User: Which surface of the acyl-CoA thioesterase from Altererythrobacter sp. BO-6 does this 80-residue minibinder cover?

Target: MTQPFRHRFRVRYAEVDPQSVVFNSRYLEYADLIITEYWREAGLHFTGDGALEFHVVKAVVDFEKPIRADEIVEGRAWTTRIGNSSINTRIEFHGAGRSEDDRRAVIELVHVHVDLASGRSMAIPTSAREALGQREEQAHG

Starting binder: MTFEEMVKEIEEDGRVRVRLDDGSYFEFRFDGKRAVITYYPDDGDFNPDDDDYDDDDEFDEEAQEAFKAMLEFFLDYVFR

Predicted structure:
């Protein structure tokens, strides 16, 4: 079984509502952070020659437990599907405390590779397909 | 469409659709715990779970910005 990509961050007080719970839209910002670091580790480039452009076209968000200020959160990411022009990524957020089973949220995102000049979808390059395939999650819920 | 109308559609139908000028649309679904937001090109047969996006599909910057704005709006103000 391939290990997920993992990245930890601390939740700041500016990121919570008056009930000290992280705003729901912040989960997507966290997912973007995790995916950016995941794809960077895989060797994908987002600026300069050979840069890839992706647009988000689907998001599935499951809220399981709240995330609160000053917690350390571990994001975990897997690639769940690589289509012709799209990539499906699963992201889980876990509390980085007492147990590995402290899951707070599950997010699935679909990104489409886009040609910047035309705005049209494009095939996923073979190099990106091979790089992201090394962390594929097995399909189950 | 107003905010109150969107909330009403989600409460009655579990979904709301927001159409863009180019015939594409966003669909927001919520069942109490799971939020699903999907962008549909104007192809009526498209299913993002089973299909891939065509090389001819157009995804401009304005649609991406609208997707992000509507997603943030629904997550922070509708799904609380």
């Amino acid at each position: 079984m391939t290990q997920p990509f993992r990245h930890r961050f601390r939740v700041r007080y500016a990121e919570v509502d008056p009930q000290s719970v992280v705003f729901n839209s912040r989960y997507l910002e966290y997912a973007d952070l995790i995916i950016t670091e995941y794809w960077r580790e895989a060797g994908l480039h987002f600026t300069g020659d050979g840069a890839l452009e992706f647009h988000v076209v689907k998001a599935v968000v499951d809220f399981e437990k709240p995330i609160r200020a000053d917690e350390i959160v571990e994001g975990r990411a897997w690639t769940t599907r690589i289509g012709n022009s799209s990539i499906n990524t699963r992201i889980e957020f876990h509390g980085a405390g007492r147990s590995e089973d402290d899951r707070r949220a599950v997010i699935e995102l679909v990104h489409v590779h886009v040609d910047l000049a035309s705005g049209r979808s494009m095939a996923i390059p073979t190099s990106a397909r091979e790089a992201l395939g090394q962390r594929e999650e097995q399909a189950h819920g | 469409m107003t905010f109150e109308e969107m909330v009403k559609e989600i409460e009655e139908d579990g979904r709301v659709r927001v159409r863009l000028d180019d015939g594409s649309y966003f669909e927001f679904r919520f069942d109490g715990k799971r939020a699903v937001i999907t962008y549909y090109p104007d192809d009526g047969d498209f299913n993002p779970d089973d299909d891939d996006y065509d090389d001819d599909d157009e995804f401009d910057e304005e649609a991406q910005e609208a997707f992000k704005a509507m997603l943030e709006f629904f997550l922070d103000y509708v799904f609380r």

Reply: It pairs its third strand with the target strand from V57 to F63. A long binder loop reaches target N84, V112 and S121, and the second helix lies against target N24, S25 and L28. All structures here, and all judgments of whether binding rises, falls or holds, are computed rather than measured.

User: Binder loop residue D57 makes a backbone hydrogen bond with target S121. Does binding survive D57F intact?

Reply: Yes, and it is predicted to improve. F57 keeps that bond and rests against target V112 and S121, while binder D51 and D54 gain salt bridges to target R81. A nonpolar ring probably suits the valine better than a carboxylate does. This candidate becomes the parent sequence, on which further mutations are made.

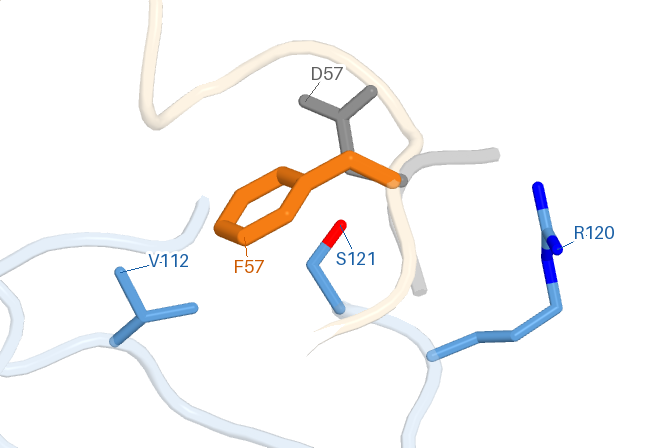
D57F is shown with target V112, R120 and S121, the old side chain gray, the new one orange and target residues blue. These views use one predicted model apiece and draw its polar contacts as dashes; the discussion ignores those that don't recur across predictions.

User: Binder F59, in the same loop, lies against target H55 and V57. Indicate whether F59I raises, lowers or preserves binding.

Reply: It preserves it, by prediction. I59 loses target V57 but keeps H55 and a backbone bond to G119, so a smaller hydrophobe apparently suffices. The parent sequence stays.

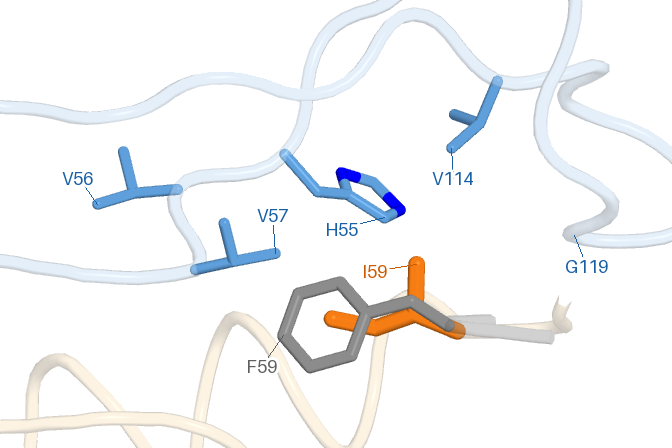
F59I is shown with target H55, V57 and G119.

User: Binder E61, in the second helix, only grazes target H55. Is binding preserved, improved or reduced following E61L?

Reply: Preserved, in the model. L61 finds no lasting contact, suggesting that this position contributes little. The mutation is not kept.

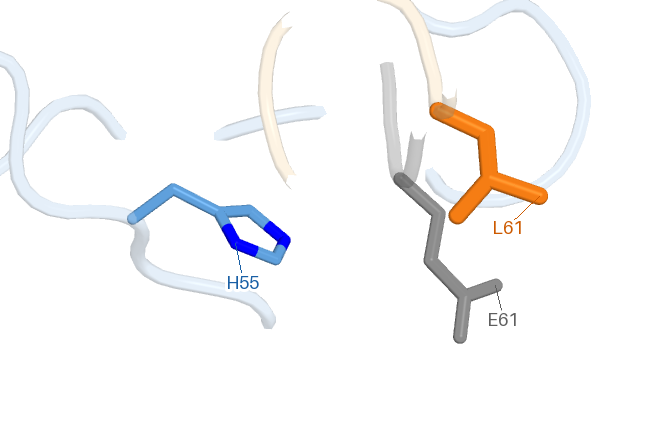
E61L is shown with target H55.

User: Binder A35, in the third strand, pairs its backbone with target V61. Does binding get worse or better with A35G?

Reply: Most likely neither. The modelled bond persists with glycine, as it needs no side chain. The parent sequence keeps alanine.

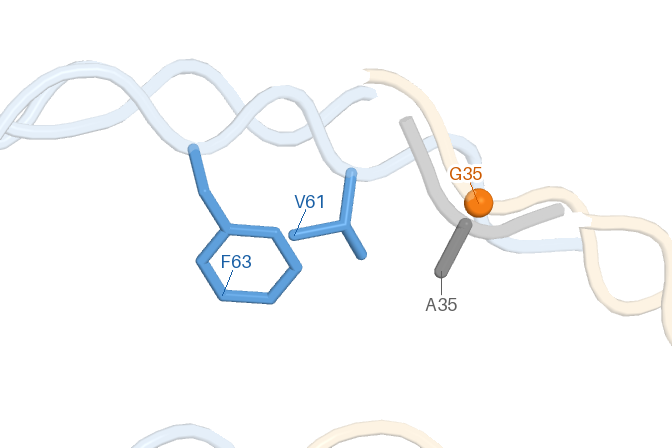
A35G is shown with target V61 and F63.

User: Binder loop residue E58 brushes target S118, G119 and R120. What's E58V likely to do to binding?

Reply: Likely nothing, by prediction. V58 settles against target G119 and R120, but binder D51 loses its salt bridge to target R81, perhaps offsetting the gain. The candidate is set aside.

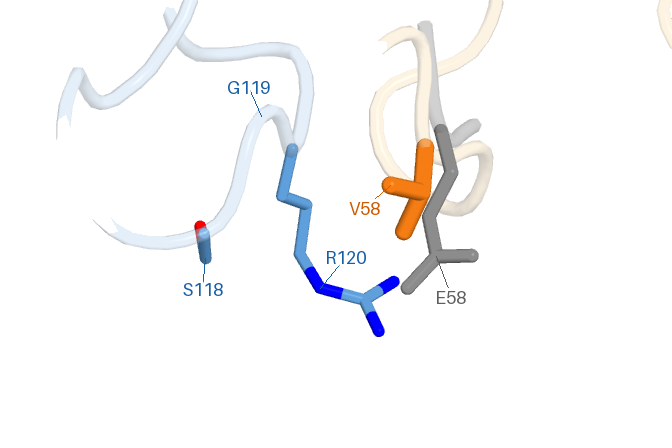
E58V is shown with target S118, G119 and R120.

User: Binder L75, in the second helix, touches target N24, S25, L28 and F63. Does binding survive L75M intact?

Reply: Yes, it is predicted to stay intact. Methionine keeps those contacts except L28, and seems an adequate hydrophobic substitute. The parent sequence is unchanged.

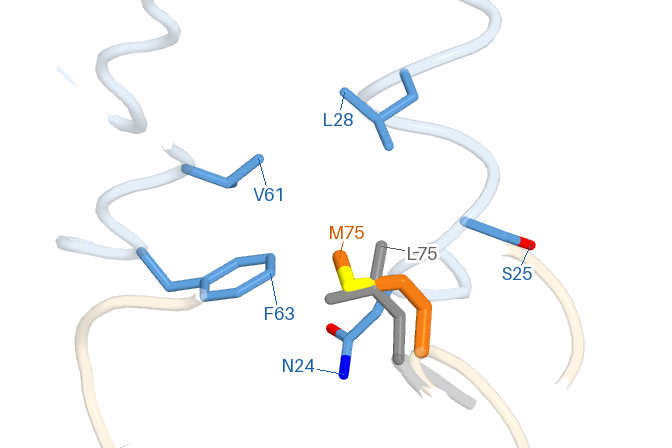
L75M is shown with target N24, S25, L28 and F63.

User: Binder Q64, earlier in that helix, leans on target H55. Indicate whether Q64I raises, lowers or preserves binding.

Reply: It preserves computed binding. I64 still meets H55, and target V112 trades binder F57 for F59. The amide appears dispensable, but the mutation is not carried forward.

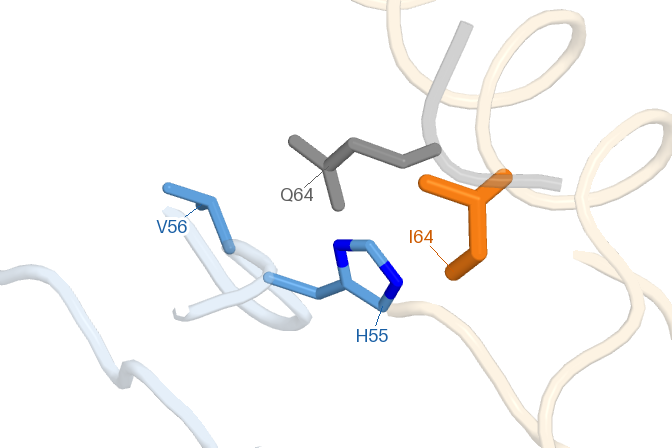
Q64I is shown with target H55 and V56.

User: Return to binder L75, against target N24, S25, L28 and F63. Is binding preserved, improved or reduced following L75K?

Reply: Improved, the prediction says. K75 touches only target S25, while binder F74 gains contact with target S25, and binder V78 with target N24. Lysine may suit this polar spot better than leucine or methionine and let the helix resettle, though the contacts do not clearly explain the gain. This candidate becomes the parent sequence.

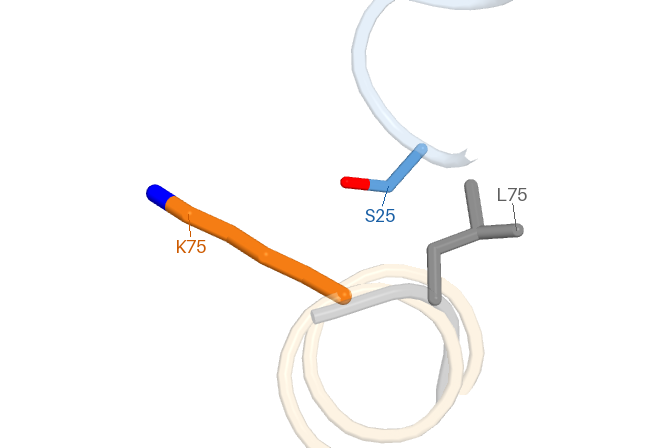
L75K is shown with target S25, the earlier binder superimposed on the new pose.

User: Binder strand residue R34 touches target V60 and forms a salt bridge with D62. Binder F57 meets target V112 and S121, and binder F59 meets target H55 and V57. Does binding get worse or better with R34D/F57Y/F59E?

Reply: Far worse, by prediction. D34 faces the like charge of target D62. Y57 spreads over target H55, V57, V112 and V114 but loses its bonds to S121, and E59 brings a charge against target V114. Any of these could hurt, and their effects cannot be separated. The candidate is dropped.

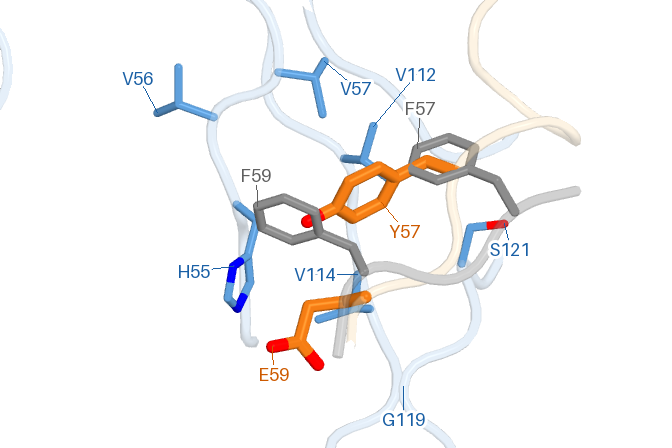
F57Y/F59E is shown with target H55, V57, V112, V114 and S121.

User: Binder T38, in the third strand, rests on target K58. What's T38F likely to do to binding?

Reply: Likely nothing, in this model. F38 still touches K58. Binder D49 loses its salt bridge to that lysine, while binder P48 gains a backbone hydrogen bond to it, so the changes may balance. The parent sequence keeps threonine.

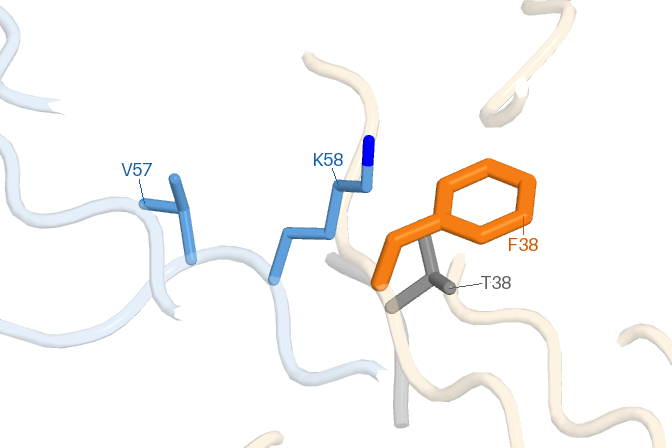
T38F is shown with target V57 and K58.

User: Binder A35 pairs with target V61, and binder helix residue F74 touches target N24 and S25. Binder loop residue D54 forms a salt bridge with target R81 and hydrogen bonds with N84, S85 and S86. Does binding survive A35Y/D54Q/F74Y intact?

Reply: No, it is predicted to weaken greatly. Q54 loses that bridge and those bonds, which probably depend on a compact carboxylate facing the target's backbone. Both new tyrosines meet target F63, whose backbone bond with binder K33 disappears, possibly through crowding. No single mutation can be blamed, and none is kept.

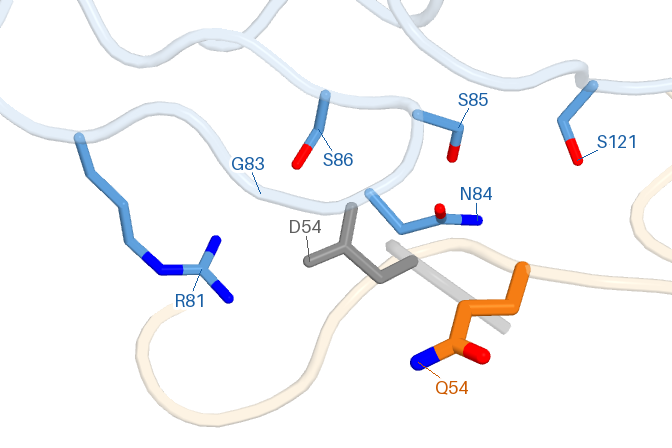
D54Q is shown with target R81, N84, S85, S86 and S121.

User: Binder F57 sits on target V112 and S121, while binder helix residues K75 and F79 touch target S25 and F23, respectively. Indicate whether F57Y/K75M/F79L raises, lowers or preserves binding.

Reply: It lowers predicted binding. Y57 adds target V57 and V114 but again loses the bonds to S121. M75 stays on target S25, and L79 meets target N24 instead of F23. The lost bonds or the missing lysine may matter, but neither is isolated here. The parent sequence stands.

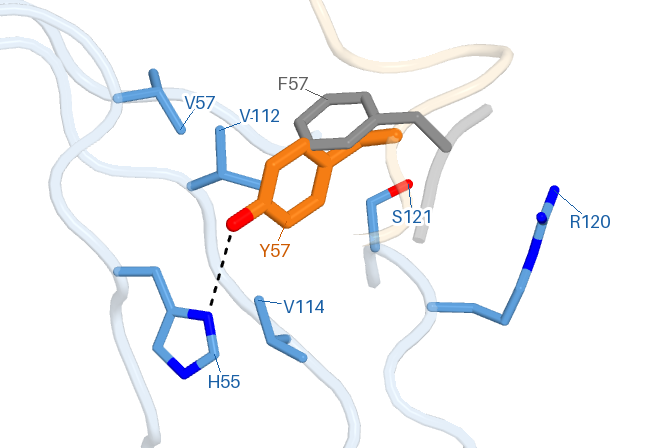
F57Y is shown with target V57, V112, V114 and S121.

User: Binder loop residue Y53 lies against target V57, K58, V110 and V112, and hydrogen-bonds to the V57 backbone. Is binding preserved, improved or reduced following Y53N?

Reply: Reduced, as modelled. N53 merely skims target R81, and binder F46 moves onto target V57 and V112. Asparagine is probably too short and polar to cover the valines. Tyrosine stays.

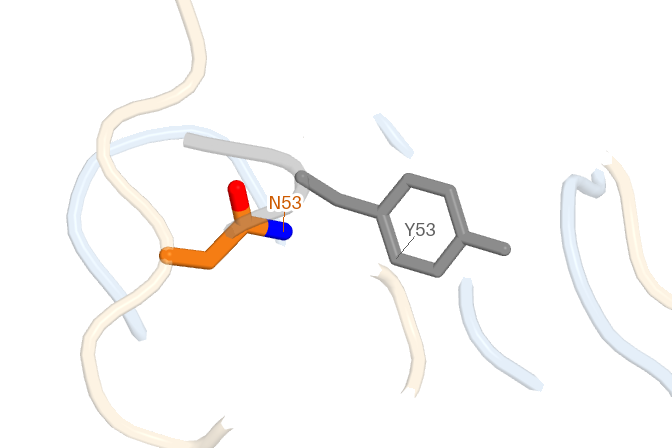
Y53N is shown with the earlier binder superimposed on the new pose and no target residue near enough to draw.

User: Binder V18, in the first strand, has no lasting target contact. Binder A35 and Y39 pair with target V61 and V57, respectively, and Y39 also rests on V57. Does binding get worse or better with V18L/A35G/Y39F?

Reply: Better, most likely, according to the prediction. G35 and F39 keep the same contacts and L18 makes no steady ones, so the interface does not explain it. A35G alone is neutral in an earlier parent sequence, and better packing within the binder is only a guess. All three enter the parent sequence.

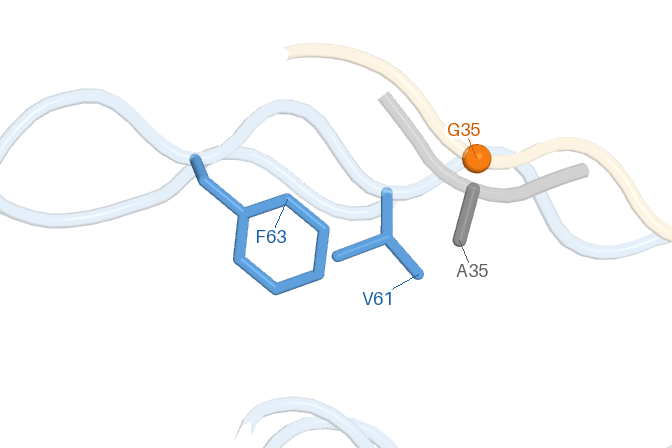
A35G is shown with target V61 and F63.

User: Binder T38 now has only glancing contact with target V57 and K58. What's T38F likely to do to binding here?

Reply: Likely diminish it, with a large predicted drop. F38 touches K58, but the salt bridge from binder D54 to target R81 goes, as does a hydrogen bond from binder F57 to target S121. The ring tolerated earlier may shift the loop once V18L/A35G/Y39F is present. The candidate is discarded.

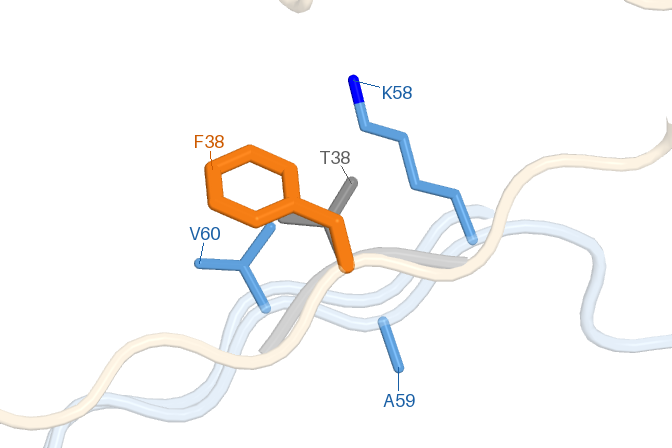
T38F is shown with target K58, A59 and V60, the earlier binder superimposed on the new pose.

User: Binder F57 still touches target V112 and bonds through its backbone to target S121. Does binding survive F57W intact?

Reply: No, it is expected to weaken. W57 keeps V112 but loses S121. Like tyrosine, tryptophan may be too large to leave the backbone placed for those bonds. Phenylalanine stays.

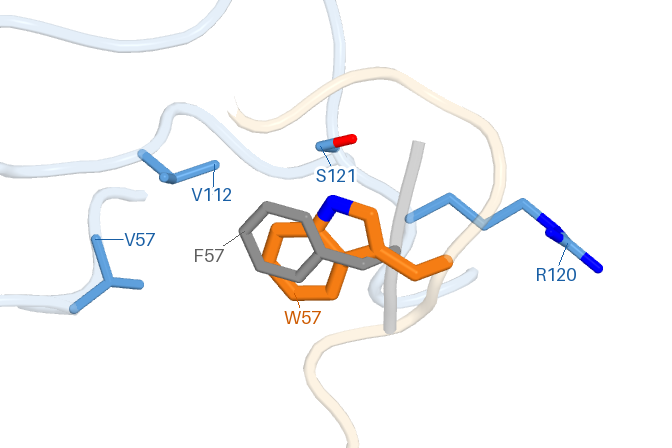
F57W is shown with target V57, V112, R120 and S121.

User: Which design is best overall?

Reply: The one carrying V18L/A35G/Y39F/D57F/L75K. It is predicted to be far better than the start, and its interface is modelled with confidence.

Final binder: MTFEEMVKEIEEDGRVRLRLDDGSYFEFRFDGKRGVITFYPDDGDFNPDDDDYDDDFEFDEEAQEAFKAMLEFFKDYVFR

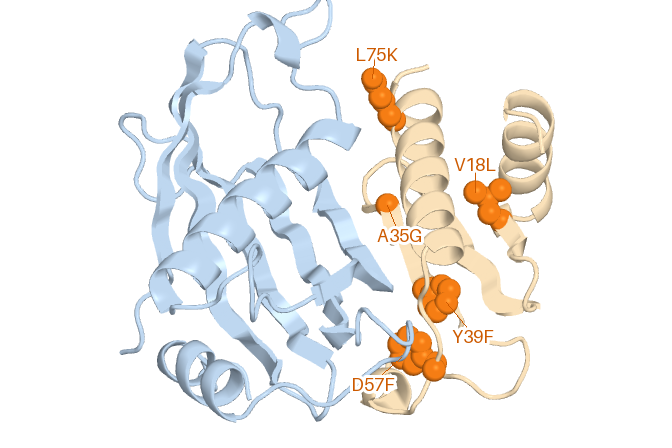
The whole final complex is shown with the target pale blue, the binder pale orange and side chains that differ from the start as orange spheres.

User: What does this target want from a binder?

Reply: The predictions favor a strand whose backbone, at binder positions 33, 35, 37 and 39, pairs with target F63, V61, A59 and V57. They favor a small residue at 35, threonine at 38 and, less certainly, arginine at 34 opposite target D62.

In the binder loop, they favor tyrosine at 53 over target V57, V110 and V112, and phenylalanine at 57 against target V112 and S121. Aspartate at 54 appears to anchor the loop to target R81 and N84 through S86, while 59 accepts phenylalanine or isoleucine. On the helix, lysine at 75 is preferred beside target S25.

They argue against a short polar residue at binder position 53, a ring larger than phenylalanine at 57, and bulk at 38, whose cost depends on the surrounding sequence. Acids at 34 and 59, glutamine at 54 and tyrosines at 35 and 74 also look risky, though that evidence comes only from combined mutations.